# Minibinder against a DUF3077 domain-containing protein

The target is the DUF3077 domain-containing protein from *Pseudomonas alcaligenes*.

Target sequence: MPCPVSQKIFASVCESMQHAESIITPDATNYPDLMLRIAIEALARANRYAAAQGMADLGDLTGYSICMVEDFRGEMVAASRNSLPGRPAKVTLH

Starting binder, 70 residues: MSPREELLRAMERLFKVLLRAGRKHPRLRDFVFRLMEVMAEENEDLREVVRRVLRRYIEEEEEEEEEEEQ

In silico complex, binder last:
Amino acid sequence: MPCPVSQKIFASVCESMQHAESIITPDATNYPDLMLRIAIEALARANRYAAAQGMADLGDLTGYSICMVEDFRGEMVAASRNSLPGRPAKVTLH
Amino acid sequence: MSPREELLRAMERLFKVLLRAGRKHPRLRDFVFRLMEVMAEENEDLREVVRRVLRRYIEEEEEEEEEEEQ
Repeated sequence: MPCPVSQKIFASVCESMQHAESIITPDATNYPDLMLRIAIEALARANRYAAAQGMADLGDLTGYSICMVEDFRGEMVAASRNSLPGRPAKVTLH
Repeated sequence: MSPREELLRAMERLFKVLLRAGRKHPRLRDFVFRLMEVMAEENEDLREVVRRVLRRYIEEEEEEEEEEEQ
């Protein structure tokens, strides 16, 4: 019998994609970051499902994929903030 | 359908969604290709998933080119 988590992964991806397209045009600058955040959530759910079902290979890969996506998101954010050399990092408070 | 097959189909849909999102964002598209390449190298089942996704993506690009020309 299929696990409800698997169904939520699929439905969540489809709903999130449709929602993003209805609010933010695909041309918008922040659209890639929104889609990457949705991907991280889907991969996290896939990772939990794989672990629950004992599929270590797919669990490891979905977990690694989250790291890849998070690293790419960080690179995109850093590129937009650090486009000019010499910007003091200390000026930016988080 | 087995849990493994369900997960693989969810991954397939995720890849399709990400490639579609990258249509107007070359850096995102390039990243998605890289992500899929890594997954295909590491897992035979995901390799088949990636192959199907890429075949569909290429077919959609060819259809768009034909419509543009005509």

Everything said here about structure or binding comes from a model's prediction; nothing was measured in the laboratory.

## Helix 2 of the binder

Following M39Q and E42I, the target was predicted to be bound as well as by the starting design. Both positions lie near the end of helix 2, where Met39 and Glu42 each touched the target's Leu61. Gln39 and Ile42 kept that contact, and Gln39 added an H-bond to Ser65. Such small changes probably matter little here. Only mutants predicted to bind better are carried forward, so the starting design remained the best design so far.

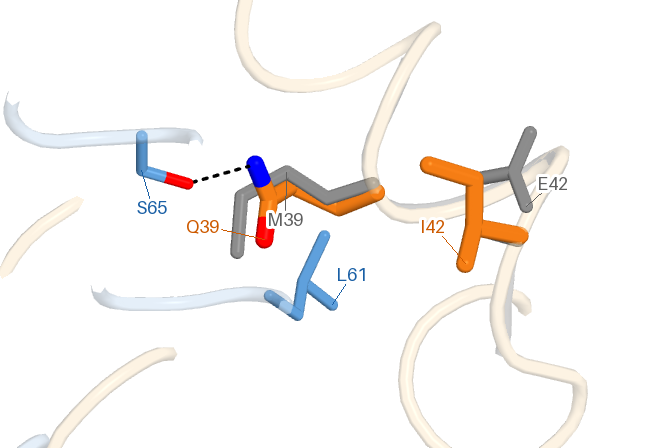
Close-up of M39Q and E42I beside the target's Leu61 and Ser65, with the old side chains gray, the new ones orange and the target's residues blue. Throughout, dashed lines are the polar contacts of just the one model drawn; the text follows the consensus of the predictions, so the two can differ.

The mutant with L28I and F31V was predicted to bind the target less tightly than the best design so far. Both residues face the target from helix 2. Ile28 kept Pro32 but exchanged Leu36 for Tyr31 and Met35. Val31 kept Leu36 and Phe72 but lost Met68 and Val69, which Phe31 had covered. The smaller side chain at 31 may leave that greasy surface underfilled, though the two mutations were not separated. Neither was kept.

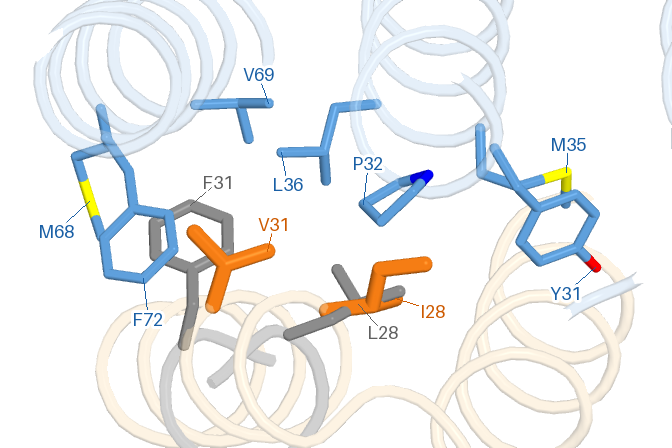
Close-up of L28I and F31V with the target's Tyr31, Pro32, Met35, Leu36, Met68, Val69 and Phe72.

## Helix 1 and the loop that follows it

When A10W and M39Q were put into the binder, predicted affinity for the target held. Ala10, midway along helix 1, had touched only the target's Ile9; Trp10 touched the target's Phe10 instead. Gln39 again kept Leu61 and gained the H-bond to Ser65. The large new ring exchanged one neighbor for another, which may be why so little changed. The best design so far stood.

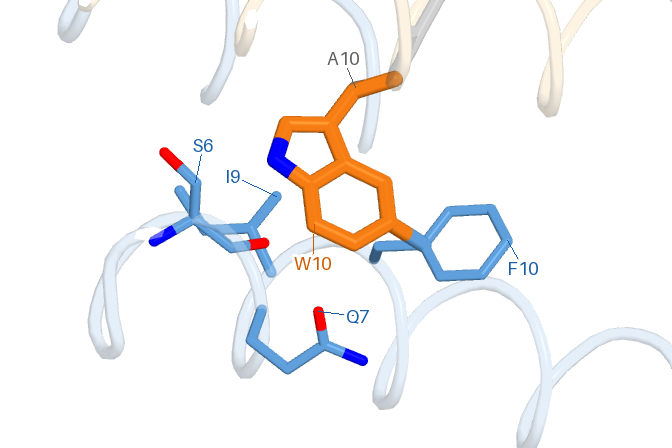
Close-up of A10W with the target's Ser6, Gln7, Ile9 and Phe10.

Mutant L7Y, H25Y: computed affinity matched that of the best design so far. Leu7, on helix 1, sat among the target's Ala46, Tyr49, Ala50, Met55 and Leu58. Tyr7 gave up Ala50 and Met55 but gained an H-bond to Thr62. In the loop, Tyr25 kept the H-bond to the backbone of Pro26, added one to the backbone of Ala28, and touched Tyr31 as well as Pro32. These gains may have offset the losses at position 7 and the loss of the H-bond from the binder's Asn43 to Asp57. Neither mutation was kept.

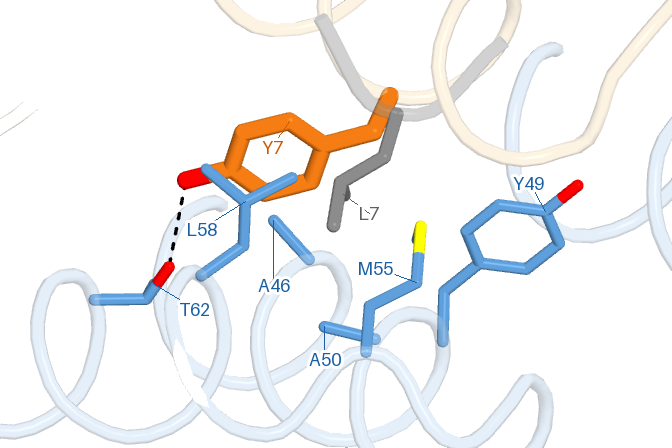
Close-up of L7Y with the target's Ala46, Tyr49, Ala50, Met55, Leu58 and Thr62.

Following A21N and R27E, the target was predicted to be bound worse than by the best design so far. Ala21, near the end of helix 1, lay against the target's Tyr31 and Met35. Asn21 kept both and added an H-bond to Tyr31, while position 27 stayed at the margin of the interface. The contacts therefore do not explain the loss; a polar side chain beside Met35 may carry a cost they do not show. The best design so far was unchanged.

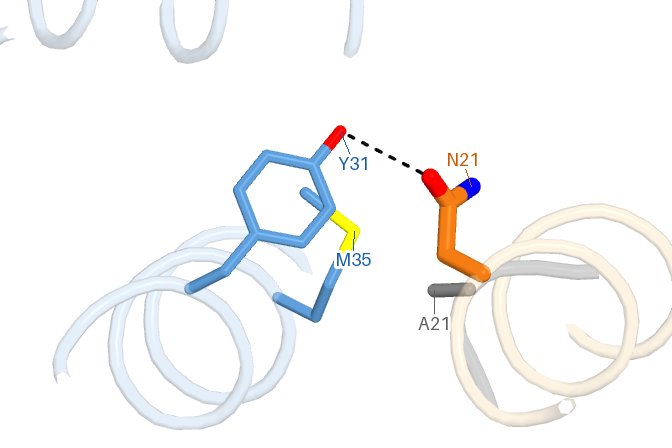
Close-up of A21N with the target's Tyr31 and Met35.

The mutant with R4E and A21V was predicted to bind the target far less tightly than the best design so far. Arg4, near the start of helix 1, had touched Met55 and Leu58 and formed a salt bridge with the target's Asp57. Ala21 had touched Tyr31 and Met35. The model gave no reliable placement for this mutant, so there are no new contacts to compare. Valine's extra bulk at 21 may not have fitted, but the pair leaves the cause open. Neither mutation was kept.

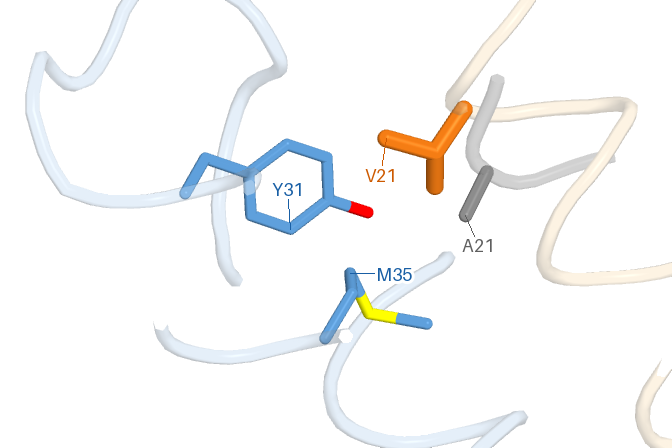
Close-up of A21V with the target's Tyr31 and Met35.

When H25M and F31V were put into the binder, predicted affinity for the target fell sharply. Met25 lost the H-bond to the backbone of Pro26 that His25 had made, though it touched Pro26, Tyr31 and Pro32. Val31 again lost Met68 and Val69. F31V had also been part of an earlier weaker mutant, which is consistent with a need for a large side chain there, but H25M may share the blame. The best design so far stayed in place.

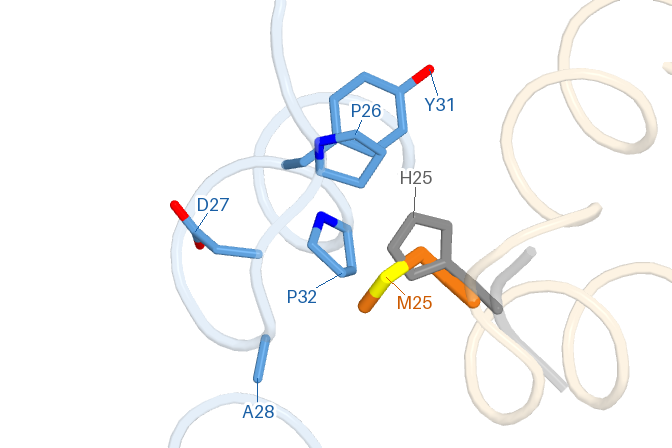
Close-up of H25M with the target's Pro26, Asp27, Ala28, Tyr31 and Pro32.

## The start of helix 1, and the loop again

Mutant P3A, E41D: computed affinity matched that of the best design so far. Pro3, at the start of helix 1, touched the target's Tyr49 and Gln53, and Ala3 did the same. Position 41, on helix 2, had no steady contact with the target before or after, and aspartate keeps glutamate's negative charge. With so little altered at the interface, an unchanged prediction is unsurprising. Neither mutation was carried forward.

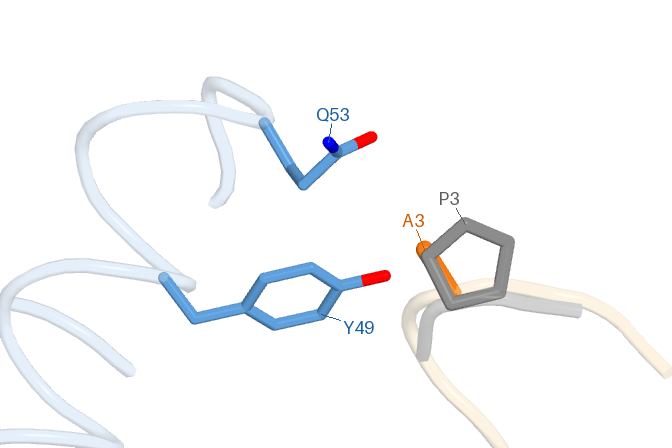
Close-up of P3A with the target's Tyr49 and Gln53.

Following P3T and K24Q, the target was predicted to be bound far worse than by the best design so far. Thr3 kept Tyr49 but lost Gln53. In the loop, Lys24 had formed a salt bridge with the target's Asp27; Gln24, which is uncharged, touched Pro26 instead. Losing that pairing of charges is a plausible part of the drop, though P3T cannot be cleared. The best design so far stood.

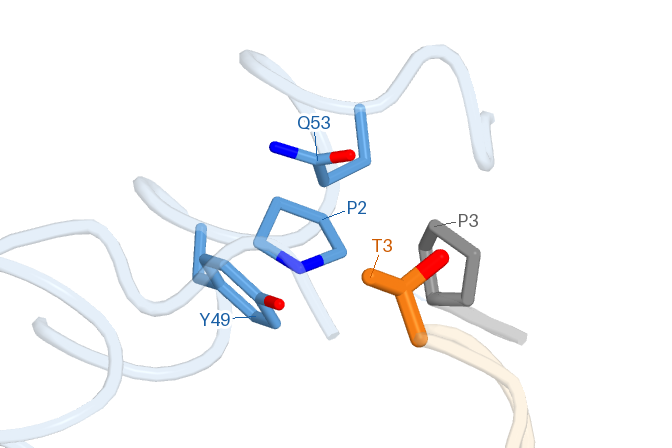
Close-up of P3T with the target's Pro2, Tyr49 and Gln53.

The mutant with L7T and A10L was predicted to bind the target less tightly than the best design so far. Thr7 kept only Leu58 of the five target residues that Leu7 had touched. Leu10 moved the other way, exchanging Ile9 for the target's Phe10 and Val13. The short, partly polar threonine probably filled the greasy site around Leu58 poorly, and the new contacts at position 10 did not make up for it. Neither mutation was kept.

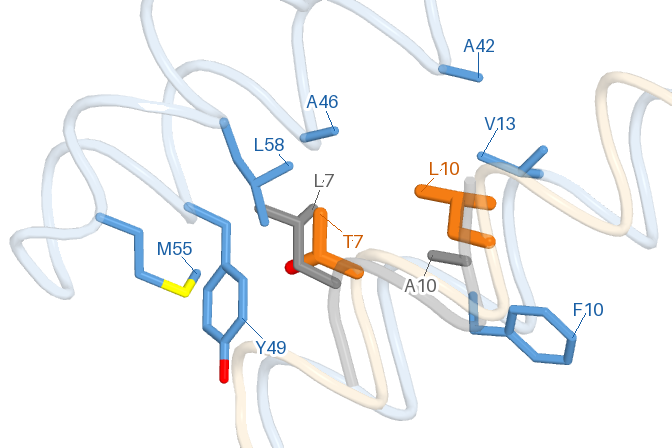
Close-up of L7T and A10L with the target's Phe10, Val13, Ala42, Ala46, Tyr49, Met55 and Leu58.

When H25Y and R27W were put into the binder, predicted affinity for the target held. Tyr25 touched Tyr31 and Pro32 but this time made no H-bond to Pro26. Arg27, at the start of helix 2, had only grazed the target; Trp27 touched Pro32, Phe72, Met76 and Pro88. The added aromatic contact may simply have balanced the lost H-bond. The best design so far did not change.

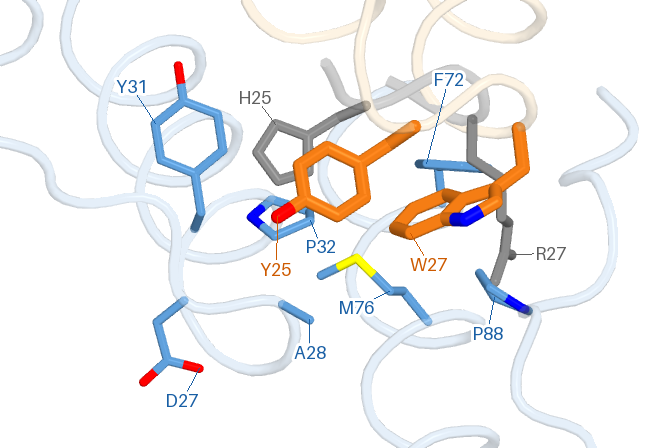
Close-up of H25Y and R27W with the target's Asp27, Ala28, Tyr31, Pro32, Phe72, Met76 and Pro88.

Mutant L7R, A21G: computed affinity was far below that of the best design so far. Leu7 had been surrounded by Ala46, Tyr49, Ala50, Met55 and Leu58, and Ala21 had touched Tyr31 and Met35. No dependable pose was predicted, so the new contacts are unknown. A charged arginine is likely to suit the mostly greasy surroundings of position 7 badly, but A21G was not tested apart from it. Neither mutation was kept.

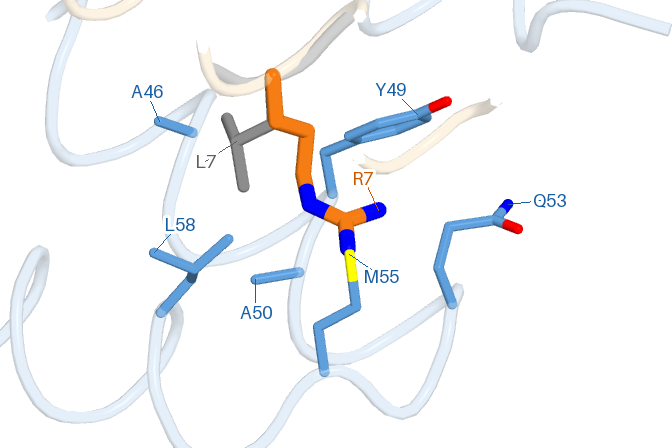
Close-up of L7R, with the mutant laid onto the earlier design's pose, beside the target's Ala46, Tyr49, Ala50, Gln53, Met55 and Leu58.

## The middle of helix 1

Following A10F and E42K, the target was predicted to be bound better than by the best design so far. Ala10 had reached only Ile9. Phe10 touched the target's Phe10, Val13, Cys14, Ala42 and Ala46, while Lys42 kept Glu42's contact with Leu61. The likeliest source of the gain is the aromatic ring filling a greasy site, although the pair was not split. This mutant, with both mutations, became the best design so far.

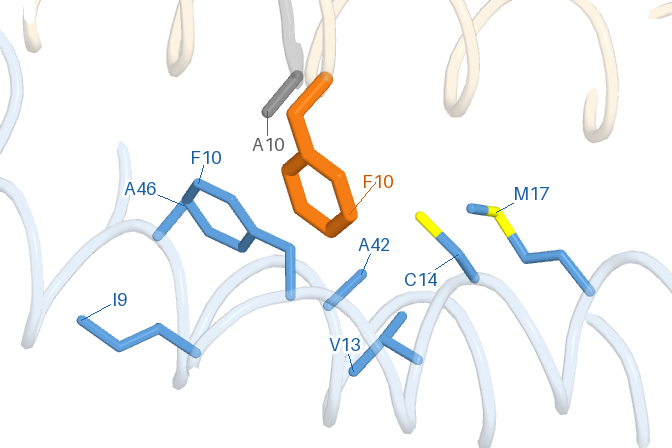
Close-up of A10F with the target's Ile9, Phe10, Val13, Cys14, Met17, Ala42 and Ala46.

The mutant with R13A and V17F was predicted to bind the target about as tightly as the best design so far. On helix 1, Arg13 had touched the target's Cys14 and Met17; Ala13 made no steady contact. Phe17 kept Val17's contacts with Met17 and Glu21 and added Met35 and Ile38. The larger ring at 17 may have compensated for the side chain lost at 13. Neither mutation was kept.

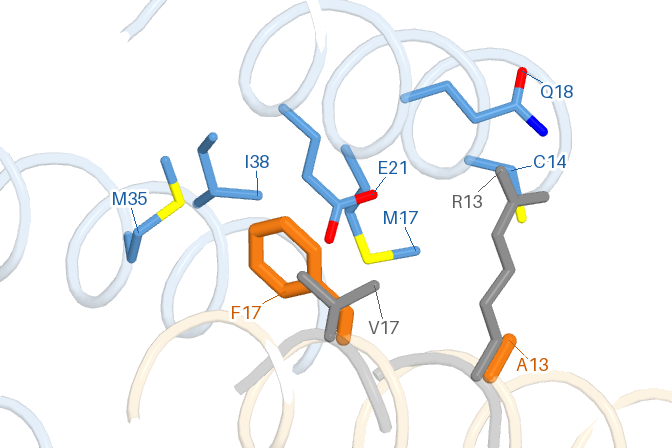
Close-up of R13A and V17F with the target's Cys14, Met17, Gln18, Glu21, Met35 and Ile38.

When L8V and L14V were put into the binder, predicted affinity for the target fell. Position 8 only grazed Leu58 before and after. Leu14, in the middle of helix 1, had lain against the target's Ala39, Ala42 and Leu43, whereas Val14 made only marginal contact with Met17 and Ala42. The shorter side chain at 14 is the more likely cause. The best design so far was unchanged.

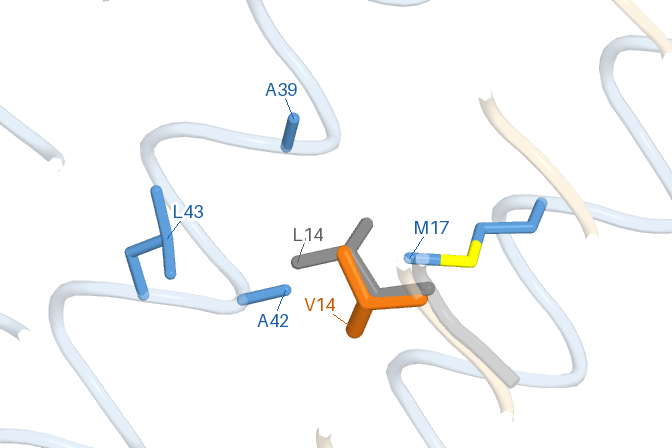
Close-up of L14V with the target's Met17, Ala39, Ala42 and Leu43.

Mutant L14Y, K24M: computed affinity was far below that of the best design so far. Tyr14 kept Ala39, Ala42 and Leu43 and added Met17, and Met24 touched Pro26 and Asp27, so the contacts do not account for the drop. Tyrosine's bulk may strain the packing at 14, and Met24 lacks lysine's positive charge near Asp27; the two effects cannot be separated. Neither mutation was kept.

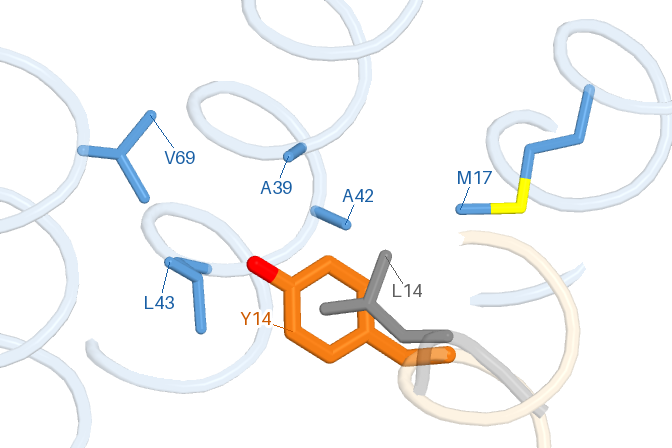
Close-up of L14Y with the target's Met17, Ala39, Ala42, Leu43 and Val69.

Following V17F and H25Y, the target was predicted to be bound far better than by the best design so far. Phe17 kept Met17 and Glu21 and added Ala20, Met35 and Ile38. Tyr25 lost the H-bond to the backbone of Pro26 but touched Ala28, Tyr31 and Pro32. Arg13 gained an H-bond to the backbone of Met1. The larger aromatic surface probably helped, but neither mutation can claim the gain alone. Both were carried forward in the new best design so far.

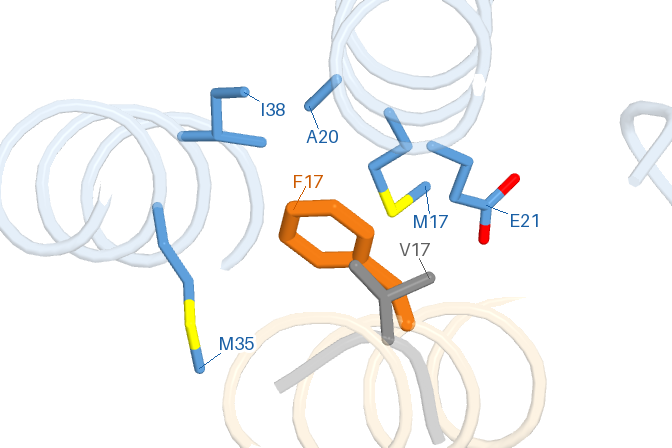
Close-up of V17F with the target's Met17, Ala20, Glu21, Met35 and Ile38.

## Arg4, Phe10 and Leu28

The mutant with R4E and L28V was predicted to bind the target about as tightly as the best design so far. Glu4 kept Met55 but lost Leu58 and the salt bridge with Asp57. Val28 kept Met35, lost Pro32 and Leu36, and gained Phe72. The contacts do not show why these losses cost so little. R4E had earlier appeared in a far weaker mutant with A21V, so suspicion there shifts toward A21V, although the surrounding design had since changed. Neither mutation was kept.

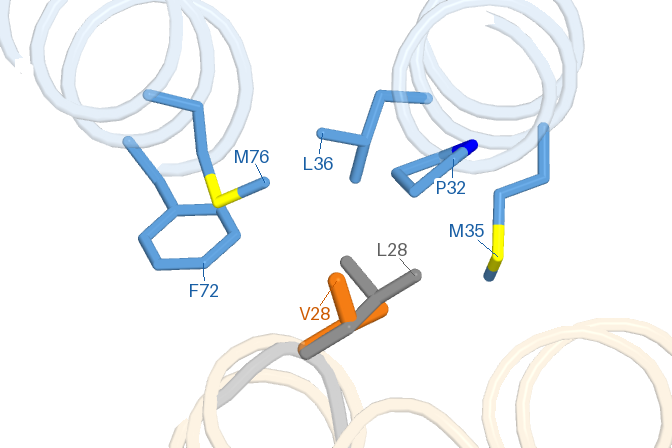
Close-up of L28V with the target's Pro32, Met35, Leu36, Phe72 and Met76.

When F10Y and L28F were put into the binder, predicted affinity for the target fell. Tyr10 kept every contact of Phe10 and added an H-bond to the backbone of Ala42. Phe28 kept Met35 and Leu36 but lost Pro32. Elsewhere, Glu6 lost its H-bond to Gln7 and Arg13 its H-bond to the backbone of Met1. Those losses may contribute, but which mutation caused them is unclear. The best design so far was unchanged.

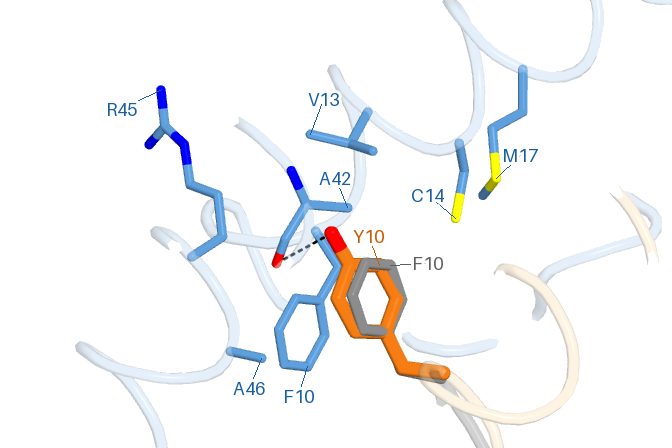
Close-up of F10Y with the target's Phe10, Val13, Cys14, Met17, Ala42, Arg45 and Ala46.

## The final design

The best design overall was the A10F, E42K mutant with V17F and H25Y added, predicted to bind far better than the starting design.

Final binder sequence: MSPREELLRFMERLFKFLLRAGRKYPRLRDFVFRLMEVMAEKNEDLREVVRRVLRRYIEEEEEEEEEEEQ

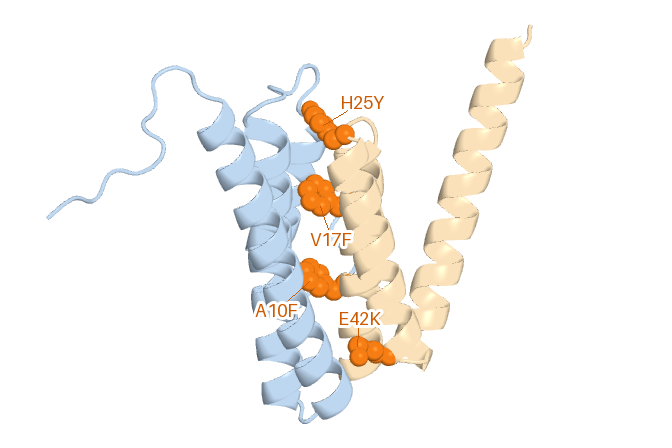
The whole final complex, with the target pale blue, the binder pale orange, and the side chains that differ from the start shown as orange spheres.

## What this target wants from a binder

The predictions favor a greasy face along helix 1, continued by helix 2. Phenylalanine at 10 and 17 appeared in the mutants that improved, covering the target's Phe10, Val13 and Cys14 at one position and Met17, Met35 and Ile38 at the other. Each arrived with a partner, so its own share is unproven. Tyr25 suits the loop near Tyr31 and Pro32, but H25Y left the prediction level in two other pairs.

Leucine is favored at 7 and 14. At 7, tyrosine was tolerated, while threonine and arginine appeared in weaker mutants; at 14, both valine and tyrosine did. Phe31 is best left large, since both mutants with valine there were weaker. Position 28 is less clear: valine was tolerated in one pair, while isoleucine and phenylalanine appeared in weaker ones. Ala21 is best left alone, as every mutant that changed it was weaker, though always with a second mutation.

Charge seems to matter around the edges. Keeping Lys24 near Asp27 is the cautious choice, because both mutants without it were far weaker. Arg13 also looks worth keeping: in the final model it pairs with Glu21 and H-bonds to the backbone of Met1. Arg4 pairs with Asp57, yet its replacement was tolerated once. Positions 39, 41 and 42 accepted the changes tried, so they offer more freedom. What the predictions advise against is shrinking or charging the greasy center, or adding bulk at 21.